Target, a GCN5-related N-acetyltransferase from Rhodomicrobium: MTASPHGPFENLRHDLGDALILRPLKPEHAKALGAAMAEIPPWSVVNWSAPSIAASLQREVPALKRFEVLQDGRLAGIVAIQNPFLHGPYLQLFCVLPEFQGRGLGHRLLQWMEDEAHKGGARQLWLCVSTFNTRAEALYRRFGFEQAGLFDKLAIDESDEIFMRKRLF

Starting design, an 87-residue minibinder: MSKEQKKIEKLLDKMDKKLKKEMKKDVKKDDFDAYLIHSQAYMIYLVLKHEFDESIKNGDEFKFNEDDLKQFVSKEAYDEFLKLIND

A model of the two together, with the target as the first chain:
Amino acid sequence: MTASPHGPFENLRHDLGDALILRPLKPEHAKALGAAMAEIPPWSVVNWSAPSIAASLQREVPALKRFEVLQDGRLAGIVAIQNPFLHGPYLQLFCVLPEFQGRGLGHRLLQWMEDEAHKGGARQLWLCVSTFNTRAEALYRRFGFEQAGLFDKLAIDESDEIFMRKRLF
Amino acid sequence: MSKEQKKIEKLLDKMDKKLKKEMKKDVKKDDFDAYLIHSQAYMIYLVLKHEFDESIKNGDEFKFNEDDLKQFVSKEAYDEFLKLIND
Repeated sequence: MTASPHGPFENLRHDLGDALILRPLKPEHAKALGAAMAEIPPWSVVNWSAPSIAASLQREVPALKRFEVLQDGRLAGIVAIQNPFLHGPYLQLFCVLPEFQGRGLGHRLLQWMEDEAHKGGARQLWLCVSTFNTRAEALYRRFGFEQAGLFDKLAIDESDEIFMRKRLF
Repeated sequence: MSKEQKKIEKLLDKMDKKLKKEMKKDVKKDDFDAYLIHSQAYMIYLVLKHEFDESIKNGDEFKFNEDDLKQFVSKEAYDEFLKLIND
């Protein structure tokens, strides 16, 4: 039996250029991320508390990899990838902190996810987005995600969740 | 639809309602971690629902591969899904 190269999302450091780095989430950053996420959509709209988000970020989940996003050495967000998922990775959490928004980081992070998925031979990428989160939905559609399903009133009665897919071949 | 197909359809409807109820409870209790786990279990339901609907459309027997599903979702989410369907 020969050892295989590591699969996608396994590097301890992903250098995306221009001082944009992803690395495994440090547990001590969970409180700061929870506090920040609780104040921005979609988490603020559903009304998730900072402590509840922080607790989730600290729990080990098999096949889930959480990456902190660093821009110029500063904490700029979080990306969490469930891999494997339905013949390709699922973007479980995706947050660019407000100070770092509007710089194209969202697109660069989605491109990183796709590049890593290609290394693993994935057929597709998956995510969910709330219908009230129109900015994120627009980004995903520009990146090539299309609706694959709709979850009516899943998190709150006033909003549906769009299950989206991007095919990679 | 056959008698067996109607039984499966009712089971799938029950799973949908039960999982949505659990996720709404998670939001109410402010339990983000439980919500994420149950939402992954709901995605397993969506796969099963899709495969069932295709089997009806094509006149095929409803089948799925549990081992493939476990490869695609966390063990914790899969175990919670099993717990819910066996209630």

The site on the target included a helical and loop region around W43, W48, S52 and R59, a patch around F85, Y90 and F163, and the stretch from F151 to D157. The binder met it mainly through helix 2, flanked by helices 1 and 3. All structures and outcomes here were computed by structure prediction, and no binding was measured. Each step mutated the template, the best design up to that point.

## Step 1: positions 30, 33 and 47

With D to Q at position 30, D to E at 33 and V to L at 47, predicted binding was reduced. In the loop before helix 2, D30 had hydrogen-bonded to target S49 and S52, whereas the longer Q30 reached the backbone of target V46 and W48 instead. E33 kept the salt bridge to target R59 but lost target S56, and L47 still touched target L86. The lost serine bonds were a plausible cost.

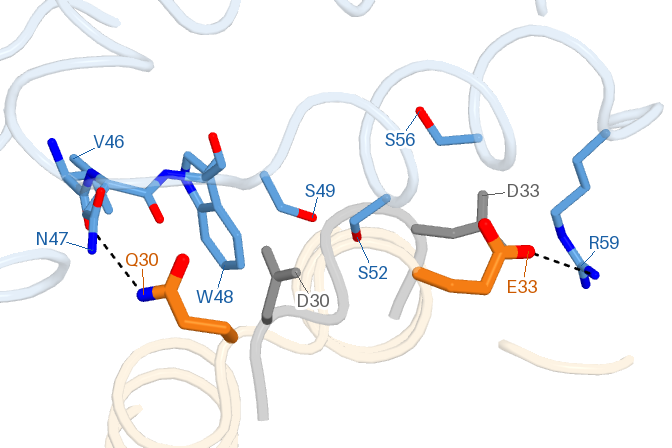
D to Q at 30 and D to E at 33 near target W48, S49, S56 and R59, with old side chains gray, new ones orange and target residues blue. Throughout, dashed lines are the polar contacts of just the one model drawn; a bond that most other predictions lack is treated as absent in the text.

## Step 2: positions 20, 35 and 36

K to T at position 20, Y to R at 35 and L to I at 36 were predicted to bind much worse. T20, in helix 1, could not replace the lysine's salt bridge to target D152. R35 stayed against target W48, while I36 left target Q92 for R59 and V61. The binder shifted, and its V27 lost target W48 and A155, so the damage may have spread beyond the mutated sites.

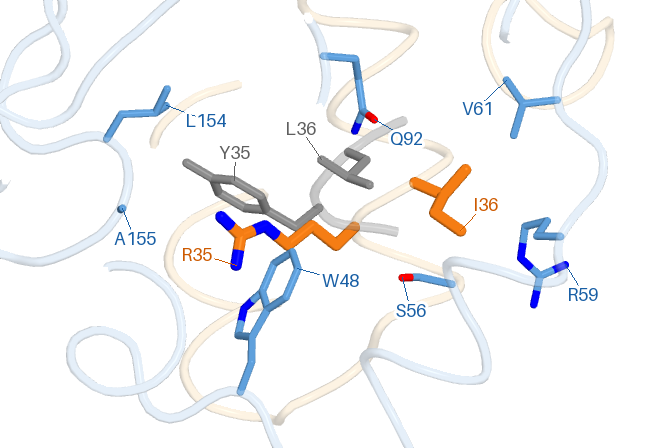
Y to R at 35 and L to I at 36 among target W48, R59, V61 and Q92.

## Step 3: positions 20, 30 and 74

Together, K to A at position 20, D to G at 30 and S to D at 74 were predicted to be harmful. A20 gave up the salt bridge to target D152, and G30 lost the hydrogen bonds to target S49 and S52. The binder moved, and a new salt bridge from loop residue D74 to target R59 apparently did not compensate.

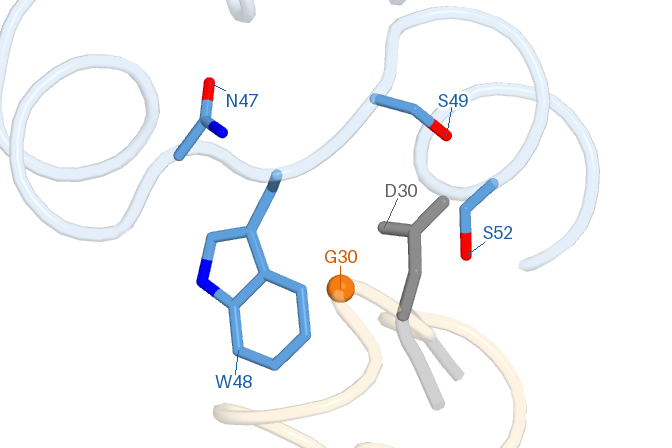
D to G at 30 beside target N47, W48, S49 and S52.

## Step 4: positions 40, 43 and 46

Predicted binding was improved by Q to Y at position 40, M to L at 43 and L to Y at 46, all in helix 2. Q40 had only grazed the target, but Y40 lay against target Q82, F85 and Y90. L43 kept the methionine's aromatic partners and added target F151. L46 had lacked a steady contact, whereas Y46 met target F151 and F163 and hydrogen-bonded to the backbone of A148. The trio probably covered this aromatic surface more fully, and it became the template.

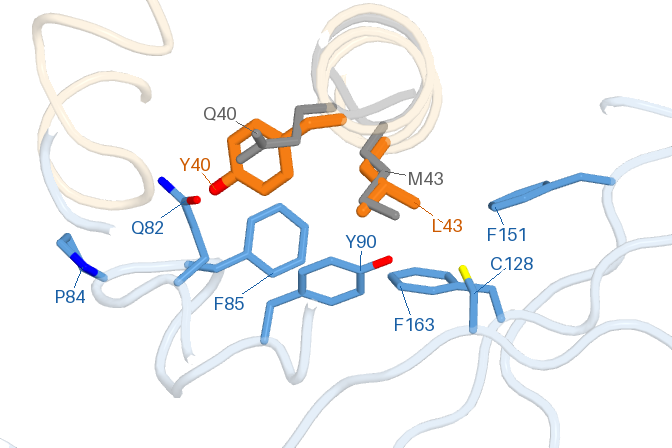
M to L at 43 and Q to Y at 40 against target Q82, F85, Y90, F151 and F163.

## Step 5: positions 23 and 46

The variant with M to Q at position 23 and Y to W at 46 was expected to be a weaker binder. Q23 still touched target L154, but put a polar amide beside a hydrophobic side chain. W46 retained target F151 and F163 while losing the hydrogen bond to A148. Either mutation could have been responsible.

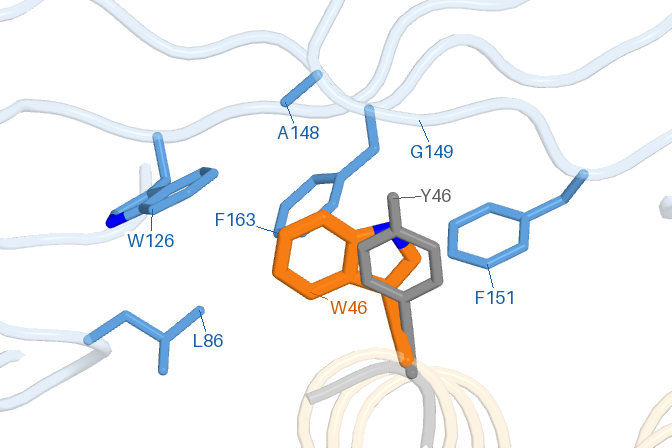
Y to W at 46 near target A148, F151 and F163.

## Step 6: positions 30, 33 and 40

D to G at position 30, D to Q at 33 and Y to K at 40 were computed to be unfavorable. G30 kept only its backbone bond to target S52, and the neutral Q33 could not form a salt bridge with target R59. K40 hydrogen-bonded to target Q82 but left F85 and Y90, whose rings probably suited a tyrosine better.

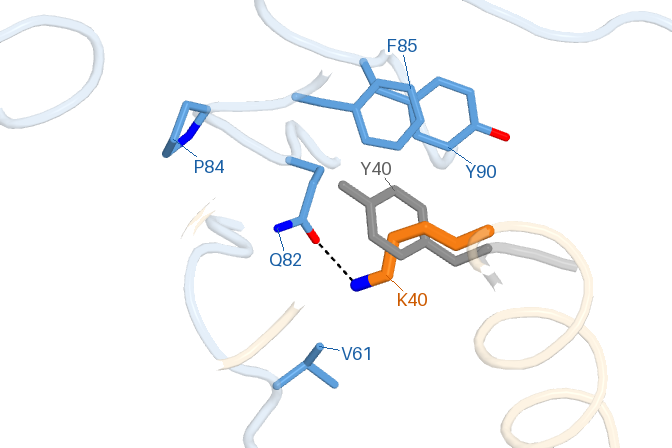
Y to K at 40 near target Q82, F85 and Y90.

## Step 7: positions 20 and 43

After K to R at position 20 and L to H at 43, predicted binding was reduced. R20 kept target L154 and added a hydrogen bond to the backbone of D152. H43 stayed with target F85 and Y90 but lost F151 and F163, suggesting that a polar ring fitted this hydrophobic patch poorly.

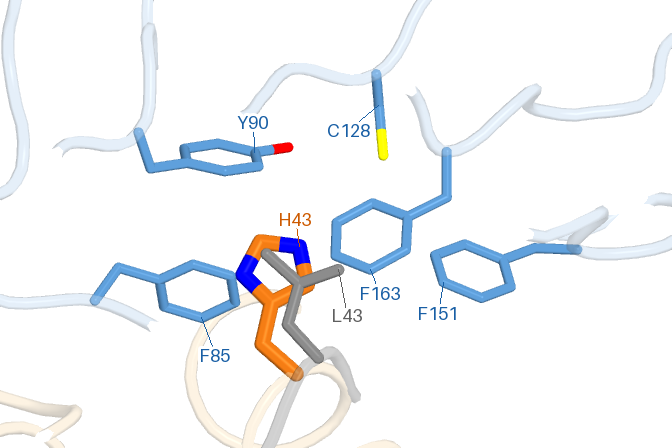
L to H at 43 among target F85, Y90, F151 and F163.

## Step 8: positions 32 and 72

The binder was predicted to bind worse with F to G at position 32 and F to M at 72. Early in helix 2, F32 had nestled among target W43, W48, S52, I53, S56 and L93, and glycine left only a backbone bond to S52. In helix 3, M72 lost the backbone hydrogen bonds to target F85 and L86 and made only glancing contact. Both losses could have mattered.

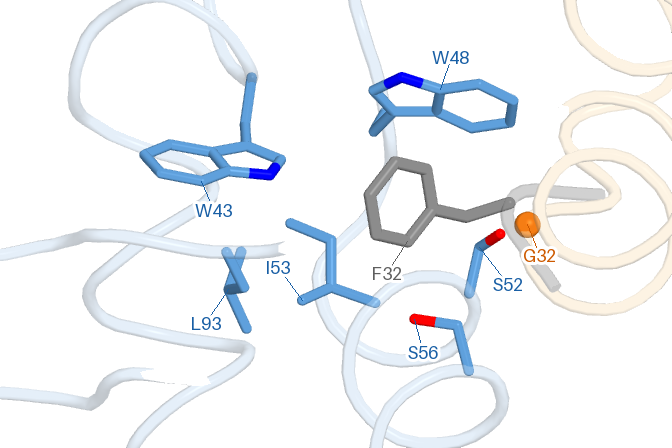
F to G at 32 among target W43, W48, I53 and L93.

## Step 9: positions 31 and 46

D to S at position 31 with Y to L at 46 was predicted to be very harmful. Loop residue 31 only brushed target W48 and S52, before and after. L46 kept target F163 but lost F151 and the bond to A148. This pointed to the value of a ring at 46, although an indirect effect of S31 could not be excluded.

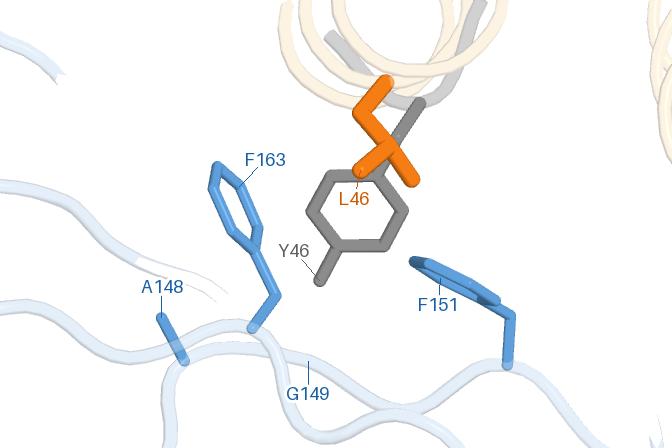
Y to L at 46 near target A148, F151 and F163.

## Step 10: positions 30, 40 and 72

D to S at position 30, Y to S at 40 and F to L at 72 gave what was expected to be a weaker binder. S30 still bonded to the backbone of target S49 and to S52, but lost its other contacts with S49. S40 was apparently too short to cover target Q82, F85 and Y90. L72 preserved the backbone bonds but no longer rested against target L86.

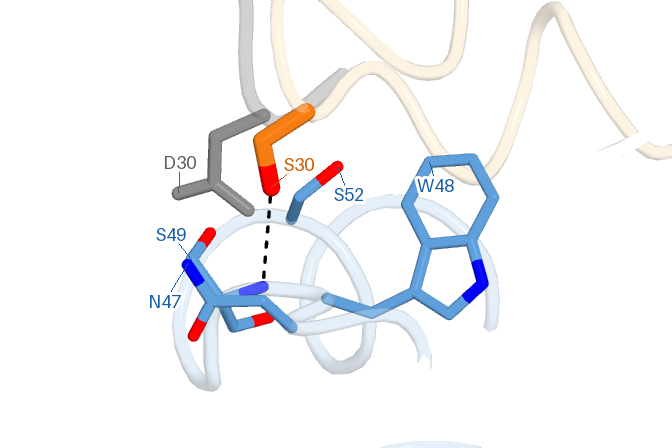
D to S at 30 beside target S49 and S52.

## Step 11: positions 33 and 42

Combining D to L at position 33 with Y to W at 42 was computed to be unfavorable. L33 stayed near target S56 and R59 but had no charge to pair with the arginine. The bulkier W42 met target F151 and L154, as the tyrosine had. Binder K24 also lost target K153 and A155, so the missing salt bridge was only one possible cause.

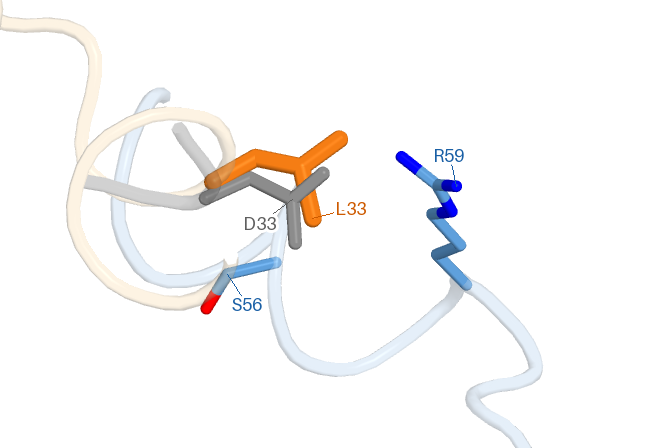
D to L at 33 beside target S56 and R59.

## Step 12: positions 35, 40 and 74

Predicted binding was greatly reduced by Y to L at position 35, Y to F at 40 and S to R at 74. In the template, Y35 had touched target W48 and A155, Y40 had covered target Q82, F85 and Y90, and S74 had lain at the edge of the site. The variant could not be placed reliably on the target, so no new contacts explained the result.

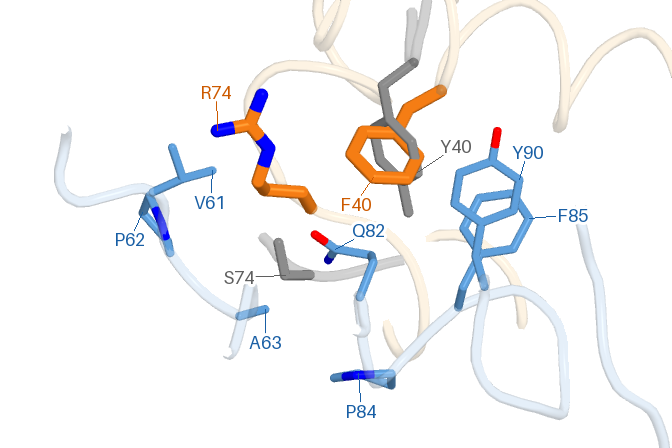
Y to F at 40 and S to R at 74 near target P62, Q82, F85 and Y90.

## Step 13: positions 35, 37 and 74

The design with Y to I at position 35, I to Y at 37 and S to V at 74 was predicted to bind far worse. I37 had rested against target R59, but the variant's binding mode was too uncertain to interpret. As in step 12, both Y35 and S74 had been replaced, so their effects could not be separated.

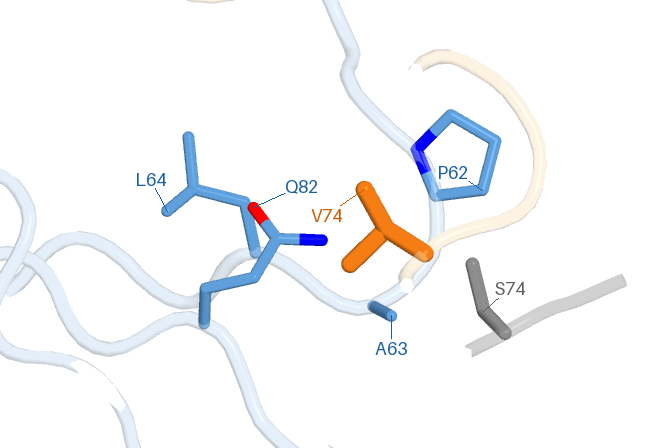
S to V at 74, with the variant laid onto the template's pose, near target P62, A63 and Q82.

## Step 14: positions 36, 43 and 73

L to S at position 36, L to W at 43 and V to W at 73 were computed to be strongly unfavorable. W43 added target C128 and L154 and a hydrogen bond to Y90. However, S36 hardly reached target Q92, and loop residue W73 lost the valine's contact with target F85. Those losses may have outweighed the gains, or the tryptophans may have been too bulky.

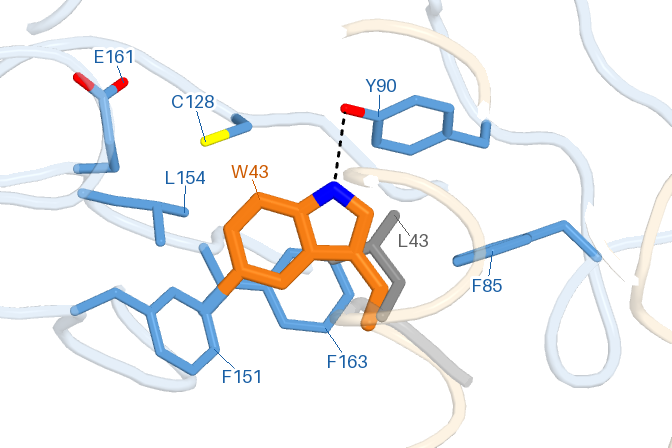
L to W at 43 among target F85, Y90, C128, F151, L154 and F163.

## Step 15: positions 23 and 71

With M to V at position 23 and Q to D at 71, predicted binding was improved. V23 kept a hydrophobic contact with target L154. In helix 3, Q71 had made no lasting contact, whereas D71 lay against target H87 and formed a backbone-to-backbone hydrogen bond with it, perhaps securing that loop. Binder Y46 gained target G149 and lost its bond to A148, which therefore seemed dispensable. Both mutations were kept.

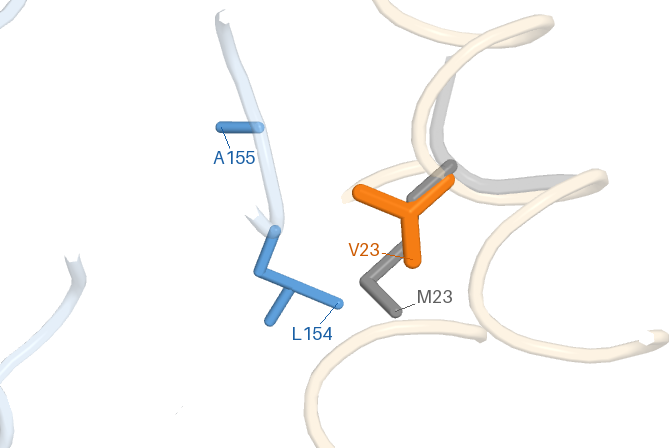
M to V at 23 beside target L154 and A155.

## The resulting design

The best design carried the mutations of steps 4 and 15. It had a confidently modelled interface and was expected to be a much stronger binder than the start.

Final sequence: MSKEQKKIEKLLDKMDKKLKKEVKKDVKKDDFDAYLIHSYAYLIYYVLKHEFDESIKNGDEFKFNEDDLKDFVSKEAYDEFLKLIND

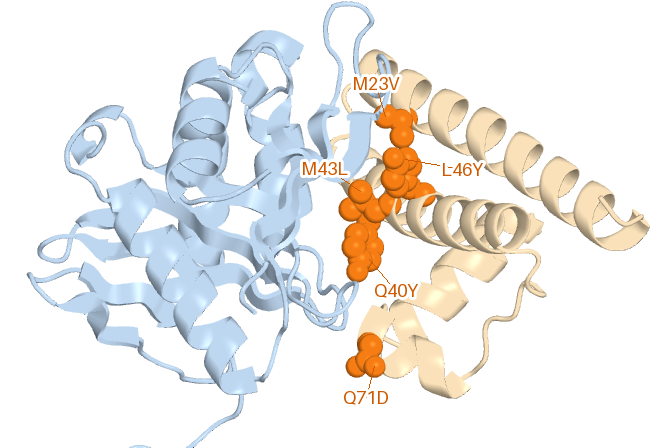
The final complex, with the target pale blue, the binder pale orange and side chains that differ from the start as orange spheres.

## What the target wants

The predictions favored a hydrophobic, largely aromatic face on helix 2, although no mutation was tested alone. Binder F32 filled the hollow by target W43 and W48, Y35 met W48 and A155, and L36 met Q92. Tyrosines at 40 and 46, with a leucine at 43 between them, covered target F85, Y90, F151 and F163.

Around this core, the predictions favored aspartates at binder positions 30 and 33, for hydrogen bonding to target S49 and a salt bridge to R59. They also favored a nonpolar residue at 23 against target L154, and backbone pairing from D71 and F72 to target H87 and L86.

The changes to avoid, judging from these combinations, were shrinking the aromatic side chains, putting polar residues at 23, 40 or 43, and replacing either aspartate. Extra bulk was no remedy, since every variant that introduced a tryptophan was predicted to bind worse.